# Exploring a minibinder for a Pyrinomonas M48 peptidase domain protein

The target is a peptidase M48 domain-containing protein from Pyrinomonas.

Target sequence: MSLAERAIEEFGTRDVHEMARRAGVRIVFERWPLVSVGECETGLIRVNQTALERASEDAGWFSREGLERLIIAHELGHLLAAKWVEGEDHSEALVHDFVRELLDLPFAPTECERLWKR

Starting binder sequence: SEEYLRPGDLTPEEREIYRKLVGERRPRMEAFAAELEAEAEEAFEEAEEGGPAAEAERAREREEIAEFGYLIFYMGLLNILRILAERRRRNQ

Computed backbone of the complex, before any changes:
Amino acid sequence: MSLAERAIEEFGTRDVHEMARRAGVRIVFERWPLVSVGECETGLIRVNQTALERASEDAGWFSREGLERLIIAHELGHLLAAKWVEGEDHSEALVHDFVRELLDLPFAPTECERLWKR
Amino acid sequence: SEEYLRPGDLTPEEREIYRKLVGERRPRMEAFAAELEAEAEEAFEEAEEGGPAAEAERAREREEIAEFGYLIFYMGLLNILRILAERRRRNQ
């Protein structure tokens, strides 16, 4: 059972806001320098409002809501991996798979380099 | 899903449009990612130096910058696949 399958089964939703709420995780929007787009700790996800504003205004390529979902899913992936995967063996690859599966996206982030090369 | 087409599921016509959009957008996406990396590097330089703990924090922050770069390109491809999904629906 993947991390995403377990999360969906445990919390009964694919919606990142509802999943966070059901997992006891608050989501707050704050502004800080673009050293990160999101951060998390036990019980809390912080979304960088500056990142959302900056990305959503550039060329109209991004849905603000879509980027927000990606950030929250990514941070949820970290929190749930830390909670359910034993040891320190949760990697960004695990979290990227979680994001793709939870949001039902058409390819994994690890495929980006290949897909941009055509 | 219905919001996006899958890269492996494009018709020959859709693949041609995909290639055109990628070619038109890749330079701007690369420039945008570079701008964000430069802003992050400036923020790191403003941080006060301090021992092994600060070094560990900088390493983590660099990893987070790399993740932001991937996110930008990921969103760019998703947008192209969404455009193609919308086009397919319009033509049905």

All structures and changes in binding described here are computed predictions, and none has been checked by measurement.

## 1. Could Arg25→Met give the binder a tighter hold on the target?

Yes, a tighter hold is predicted. In the binder's first helix, Arg25 lies against the target's Trp61. Methionine keeps that contact and also reaches the target's Trp116, so a slender, flexible, uncharged side chain probably suits the space between these aromatic rings. The binder's Leu21 and Glu24 also meet Trp61, while its Met29 lets go of that ring. Met25 is carried forward into the running best.

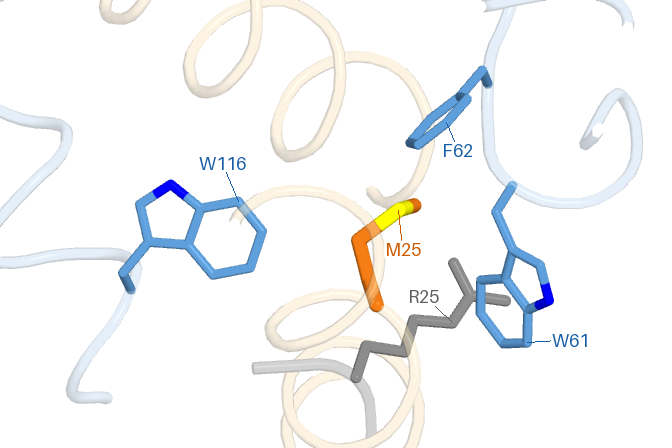
Arg25→Met beside the target's Trp61, Phe62 and Trp116, with the old side chain in gray, the new one in orange and target residues in blue. Dashes in these pictures mark polar contacts in a single prediction; the text follows the consensus of the predictions, so the two can differ.

## 2. Does Ile65→Phe/Leu71→Glu disrupt the binder's association with the target?

Yes, the predicted association is severely disrupted. Both mutations are in the binder's second helix. Ile65 only grazes the target's Val35, whereas phenylalanine rests against Leu34 and Val35. Leu71 lies against the target's His74, while glutamate touches Leu70 and hydrogen-bonds to His96. Putting a charge beside nonpolar surface may cost more than that bond repays, though neither mutation is tested alone. Both are dropped.

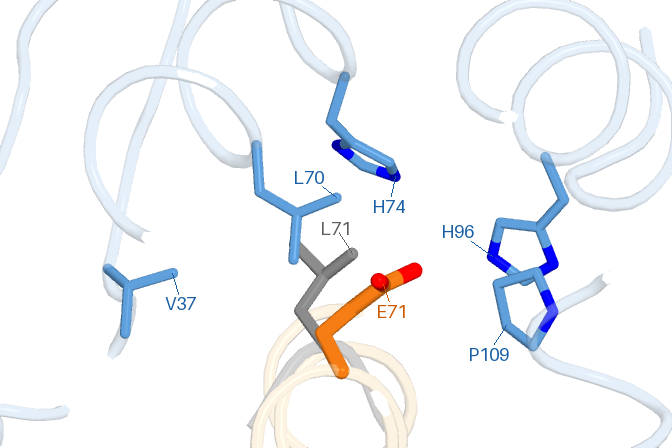
Leu71→Glu with the target's Val37, Leu70, His74, His96 and Pro109.

## 3. How does the Met25→His/Ile72→Leu variant bind compared with the running best?

It is predicted to bind far more weakly. The binder's His25 keeps the target's Trp61 but loses Trp116. Ile72, in the second helix, has no lasting contact, whereas leucine meets the target's Ala55 and Phe62. The binder also shifts on the target, and its N-terminal loop gives up a salt bridge and a hydrogen bond to the target's Arg69. This step cannot divide the blame, and neither mutation is kept.

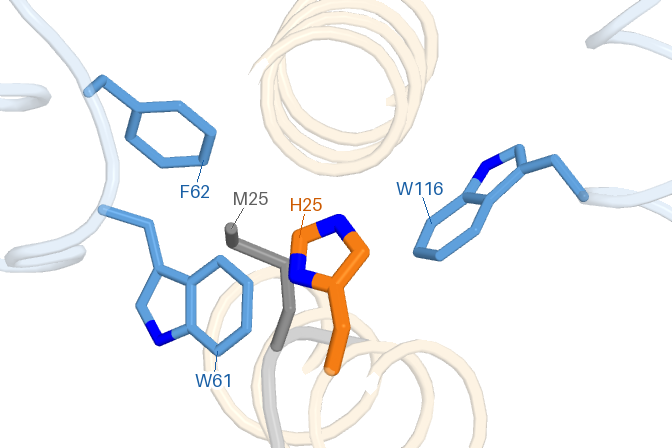
Met25→His with the target's Trp61, Phe62 and Trp116.

## 4. If Leu21→Tyr/Glu39→Gly is introduced, is binding predicted to drop?

No, it is predicted to rise. Both positions are in the binder's first helix. Tyr21 touches the target's Trp61 as leucine does, but offers it an aromatic ring. Glu39 rests on the target's Leu34, while glycine only brushes Leu34 and Val35. Better ring packing could help, as could removing a charge from a greasy patch, but this step does not separate the two. Both mutations join Met25 in the running best.

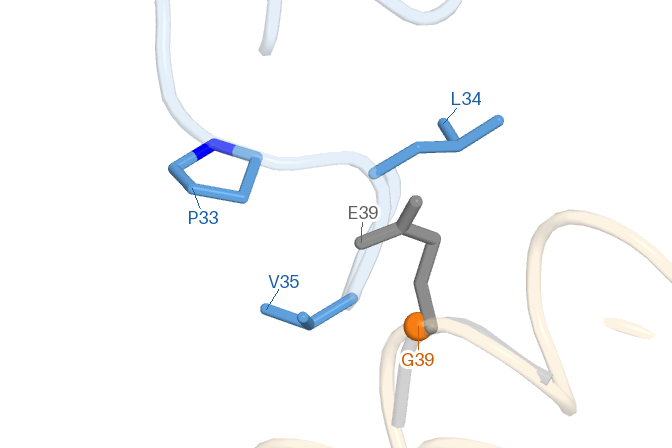
Glu39→Gly with the target's Pro33, Leu34 and Val35.

## 5. Is Tyr21→Arg a good idea or a bad idea for binding?

A bad idea by the prediction, since binding drops. Arginine still lies against the target's Trp61, so the difference may be in the quality of the contact: tyrosine's neutral ring plausibly fits the tryptophan better than a mobile, charged chain. Farther along, the binder's Phe32 loses the target's Leu34. Tyr21 stays.

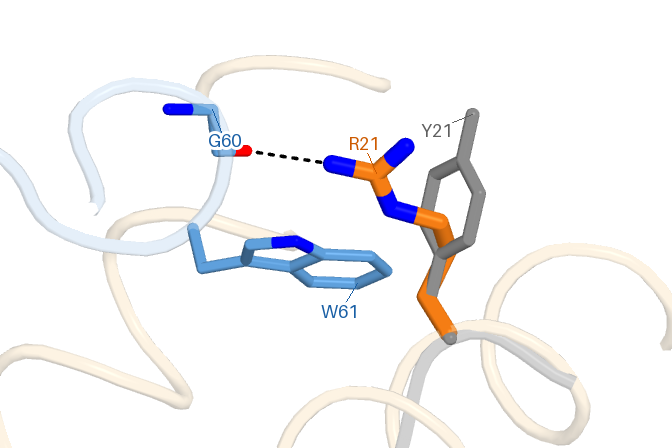
Tyr21→Arg beside the target's Gly60 and Trp61.

## 6. Does Tyr18→Phe/Asn79→Gln compromise binding?

No, predicted binding is essentially intact. In the binder's first helix, Tyr18 hydrogen-bonds to the backbone of the target's Leu115, which phenylalanine, lacking a hydroxyl, cannot do. In the second helix, Asn79 bonds to the backbone of the target's Trp61, while the longer glutamine only skims that loop. A new hydrogen bond from the binder's Arg82 to the target's Ser63 may compensate. With no clear gain, the running best stands.

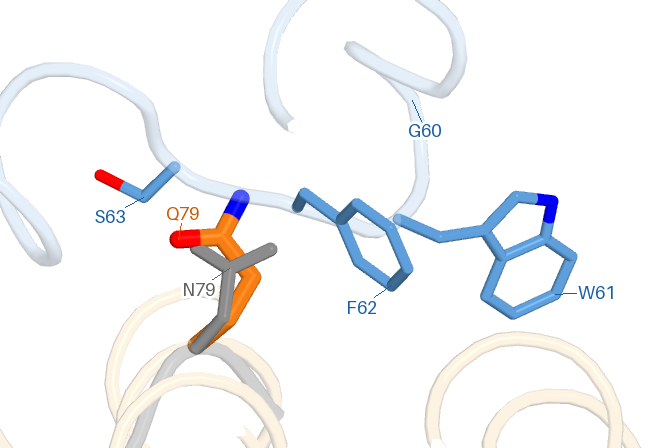
Asn79→Gln with the target's Gly60, Trp61, Phe62 and Ser63.

## 7. Could Glu30→Lys tighten the binder's hold on the target?

No, the predicted hold is much looser. Glu30, in the binder's first helix, has no persistent partner on the target. Lysine leans on the target's Trp116 and hydrogen-bonds to its backbone, which looks useful locally. However, the binder's Glu3 and Tyr4 lose their links to the target's Arg69, and its Arg6 leaves Pro106. These distant losses may outweigh the new bond, and Glu30 is retained.

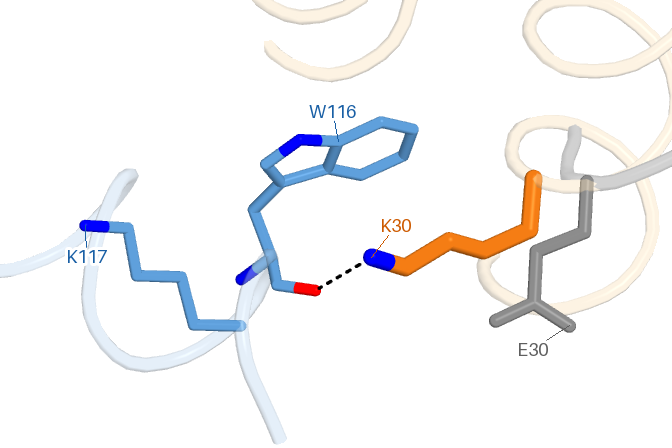
Glu30→Lys near the target's Trp116 and Lys117.

## 8. Does Met25→His on its own disrupt association with the target?

Yes, association is predicted to weaken. In the running best, the binder's Met25 touches the target's Trp61, Phe62 and Trp116. Histidine meets only Gly60 and Trp61, and the binder's Glu24 and Arg28 come away from Trp61. The shorter, more polar side chain seems unable to span the aromatic cluster. Met25 stays.

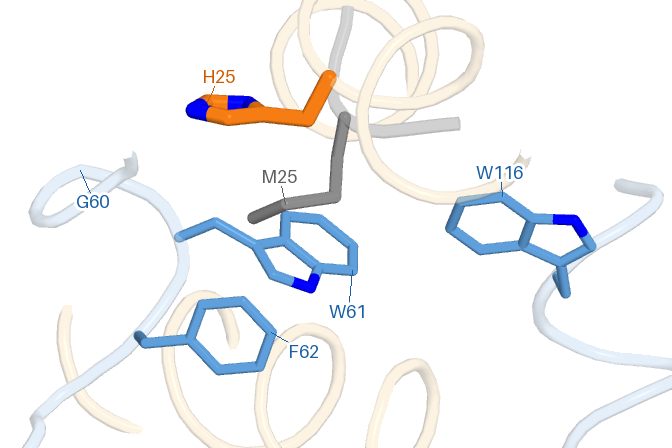
Met25→His with the target's Gly60, Trp61, Phe62 and Trp116.

## 9. How does Met25→His/Arg82→Ser compare with the running best?

Its modelled binding is far weaker. The binder's His25 again loses the target's Phe62 and Trp116, keeping only Trp61. At position 82, in the second helix, neither arginine nor serine holds a regular contact with the target. The drop is larger than with histidine alone in step 8, suggesting an added cost from Arg82→Ser that the contacts do not explain. Both mutations are discarded.

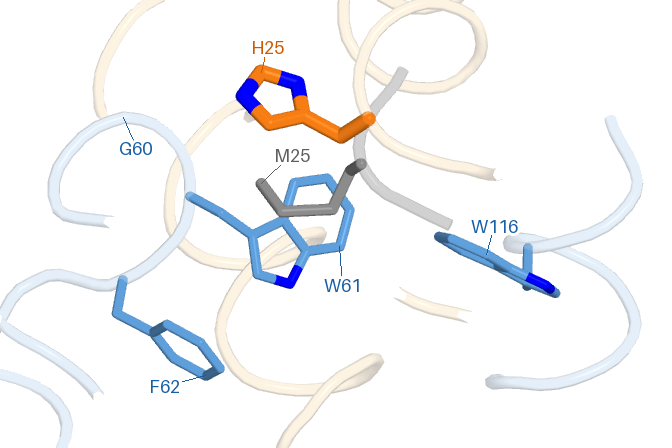
The Met25→His mutation of this pair, with the target's Gly60, Trp61, Phe62 and Trp116.

## 10. Suppose Gly39→Glu is introduced: is binding predicted to fall?

Yes, it is predicted to fall sharply. Glycine sits lightly beside the target's Leu34 and Val35, while the restored glutamate forms a salt bridge with the target's Arg54. Meanwhile, the binder's Phe32 loses Leu34 and its Arg28 loses Phe62. A long, charged side chain here may unsettle neighboring packing that is worth more than the bridge. This reversal suggests that glycine contributes to the gain in step 4, and Gly39 remains.

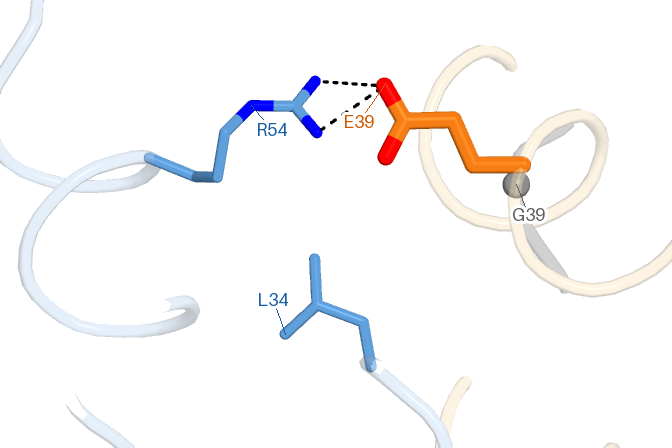
Gly39→Glu with the target's Leu34 and Arg54, the old binder laid onto the new pose.

## 11. What about Ile72→Leu alone: good or bad for binding?

Bad, as predicted affinity declines. In this comparison, neither side chain at binder position 72 stays in touch with the target. The binder's Phe32 loses the target's Leu67, while its Met75 gains Leu70. Different branching might alter how the binder's helices fit together, but the contacts offer no direct explanation. Ile72 is kept.

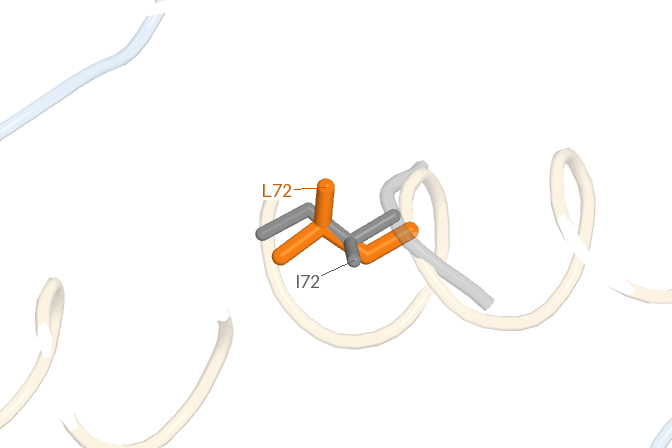
Ile72→Leu, with no target residue close enough to be drawn.

## 12. Is binding compromised by Arg28→Phe?

Yes, in the prediction it is. Arg28, in the binder's first helix, lies along the target's Trp61 and Phe62. Phenylalanine keeps Trp61 but trades Phe62 for Asp58. A rigid, nonpolar ring is probably a poorer neighbor for that acidic residue than arginine, whose flexible stem can also follow the aromatic surface. Arg28 stays.

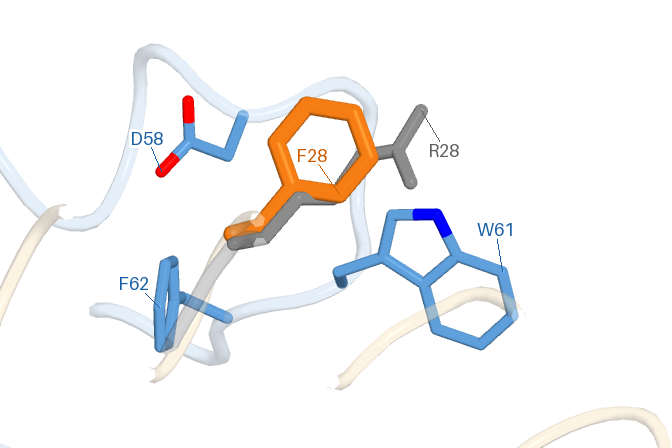
Arg28→Phe with the target's Asp58, Trp61 and Phe62.

## 13. Could Met25→Phe give the binder a firmer grip?

No, the computed grip is looser. Phenylalanine touches the target's Trp61 and Trp116 but misses Phe62, which the binder's Arg28 loses too. Being nonpolar is apparently not enough at position 25. Taken with the arginine and histidine variants, this suggests that methionine fits because it is both greasy and able to bend among the rings. Met25 is retained.

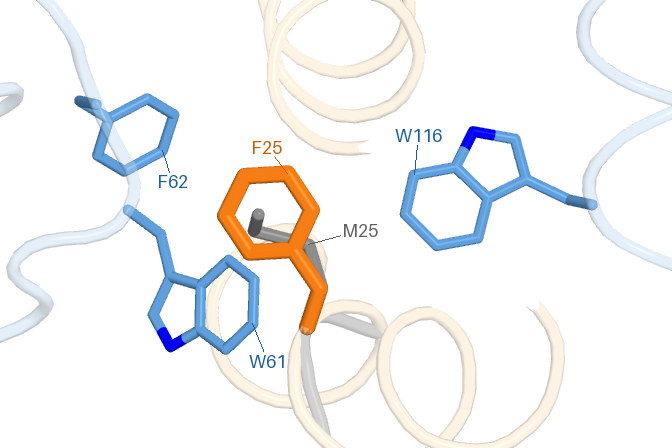
Met25→Phe among the target's Trp61, Phe62 and Trp116.

## 14. Does Lys20→Arg/Phe32→Lys disrupt the association?

Yes, a large disruption is predicted. Both mutations are in the binder's first helix, where position 20 stays clear of the target with either residue. Phe32 nestles among the target's Leu34, Ala51, Arg54, Ala55, Phe62 and Leu67. Lysine gives up that packing for a hydrogen bond to the Arg54 backbone. Vacating this largely nonpolar pocket is the likelier cause, although the mutations are not separated. Neither is kept.

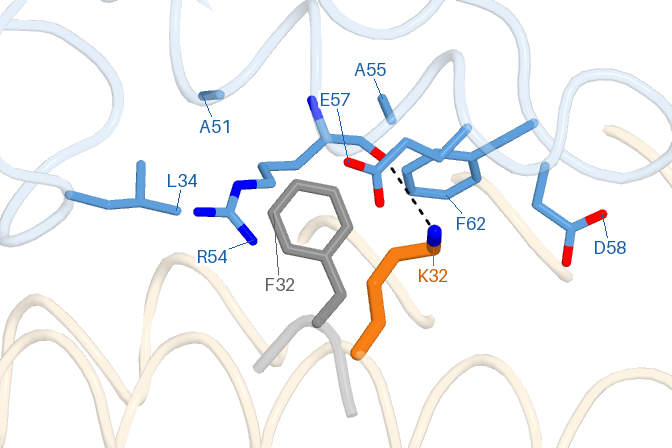
Phe32→Lys with the target's Leu34, Ala51, Arg54, Ala55, Glu57, Asp58 and Phe62.

## 15. How does the Phe73→Gly variant bind next to the running best?

It is predicted to bind about equally well. Phe73, in the binder's second helix, rests against the target's Trp116, which glycine hardly reaches. The ring may be dispensable because the binder's Val22, Met25, Arg26, Met29 and Leu77 also cover that tryptophan. The running best keeps Phe73.

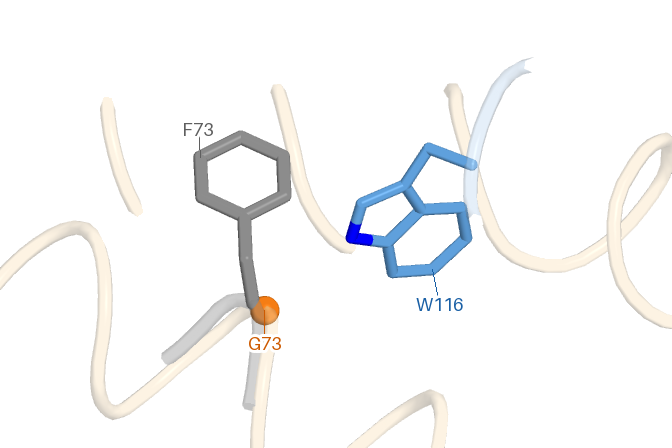
Phe73→Gly beside the target's Trp116.

## 16. With Phe32→Leu/Glu67→Arg in place, is binding predicted to drop?

Yes, a steep drop is predicted. The binder's Leu32 only grazes the target's Arg54, abandoning the pocket that phenylalanine fills. In the second helix, Arg67 keeps glutamate's contact with the target's His74 and hydrogen bond to His78, and turns a like-charge pairing with Glu92 into a salt bridge. As that looks favorable, the loss of the ring is the stronger suspect, echoing step 14, though neither mutation is isolated. Both are dropped.

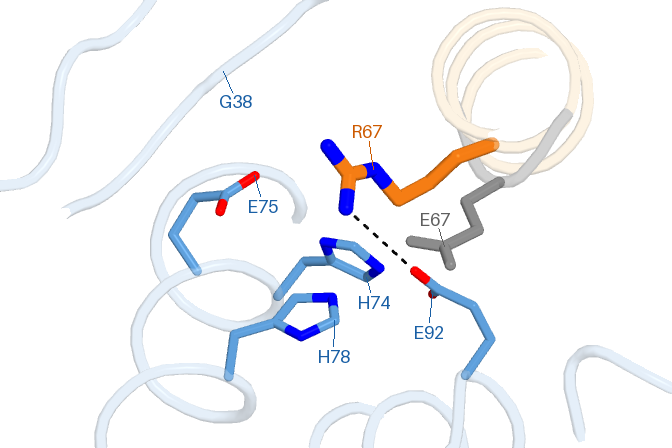
Glu67→Arg with the target's Gly38, His74, Glu75, His78 and Glu92.

## 17. Is Glu35→Arg/Gly39→Lys a good or a bad idea for binding?

A bad idea, with a large predicted loss. In the binder's first helix, Glu35 forms a salt bridge with the target's Arg54, while arginine pairs with Asp58 instead. Lys39 replaces glycine's light touch on the target's Leu34 and Val35 with a positive charge near Arg54. Repulsion, crowding and the exchanged bridge could all contribute, and the binder's N-terminal links to the target's Arg69 also disappear. Neither mutation is carried forward.

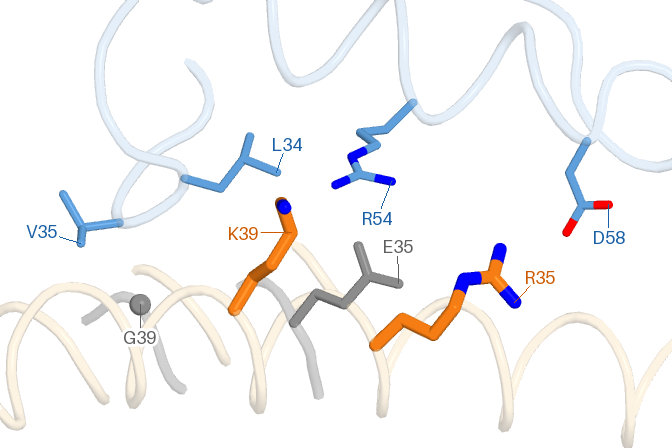
Glu35→Arg/Gly39→Lys with the target's Leu34, Val35, Arg54 and Asp58.

## Which design is best overall?

The best is the design from step 4, carrying Leu21→Tyr/Arg25→Met/Glu39→Gly. It is predicted to bind far better than the starting design, and its interface is modelled with confidence.

Final binder sequence: SEEYLRPGDLTPEEREIYRKYVGEMRPRMEAFAAELEAGAEEAFEEAEEGGPAAEAERAREREEIAEFGYLIFYMGLLNILRILAERRRRNQ

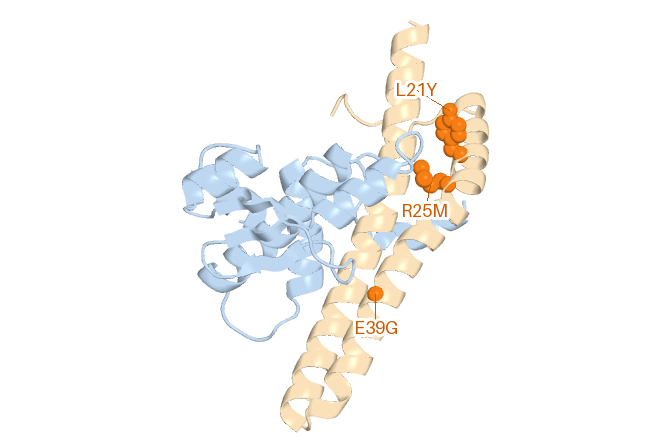
The whole final complex, with the target in pale blue, the binder in pale orange and the side chains that differ from the start as orange spheres.

## What does this target want from a binder?

The predictions favor close packing around the target's Trp61, Phe62 and Trp116. On the binder, that means a flexible, nonpolar methionine at 25, with tyrosine preferred to arginine at 21 and arginine to phenylalanine at 28. They favor glycine at 39 and appear to favor a large aromatic ring at 32, although that position only changes alongside others. Glu35 supplies an acidic partner for the target's Arg54.

The binder's Tyr74, Met75, Leu77 and Leu78 cover a broad, mostly nonpolar surface that includes the target's Leu70, Phe107 and Leu115, but they are never varied. Its N-terminal loop holds the target's Arg69, a link lost in several of the poorest variants. Phe73 tolerates change, as does the Tyr18 and Asn79 pair.

The predictions argue against histidine or phenylalanine at binder position 25, lysine at 30, leucine at 72 and long, charged side chains at 39, and more tentatively against a charge at 71. They do not favor adding a salt bridge or hydrogen bond at the expense of the surrounding fit.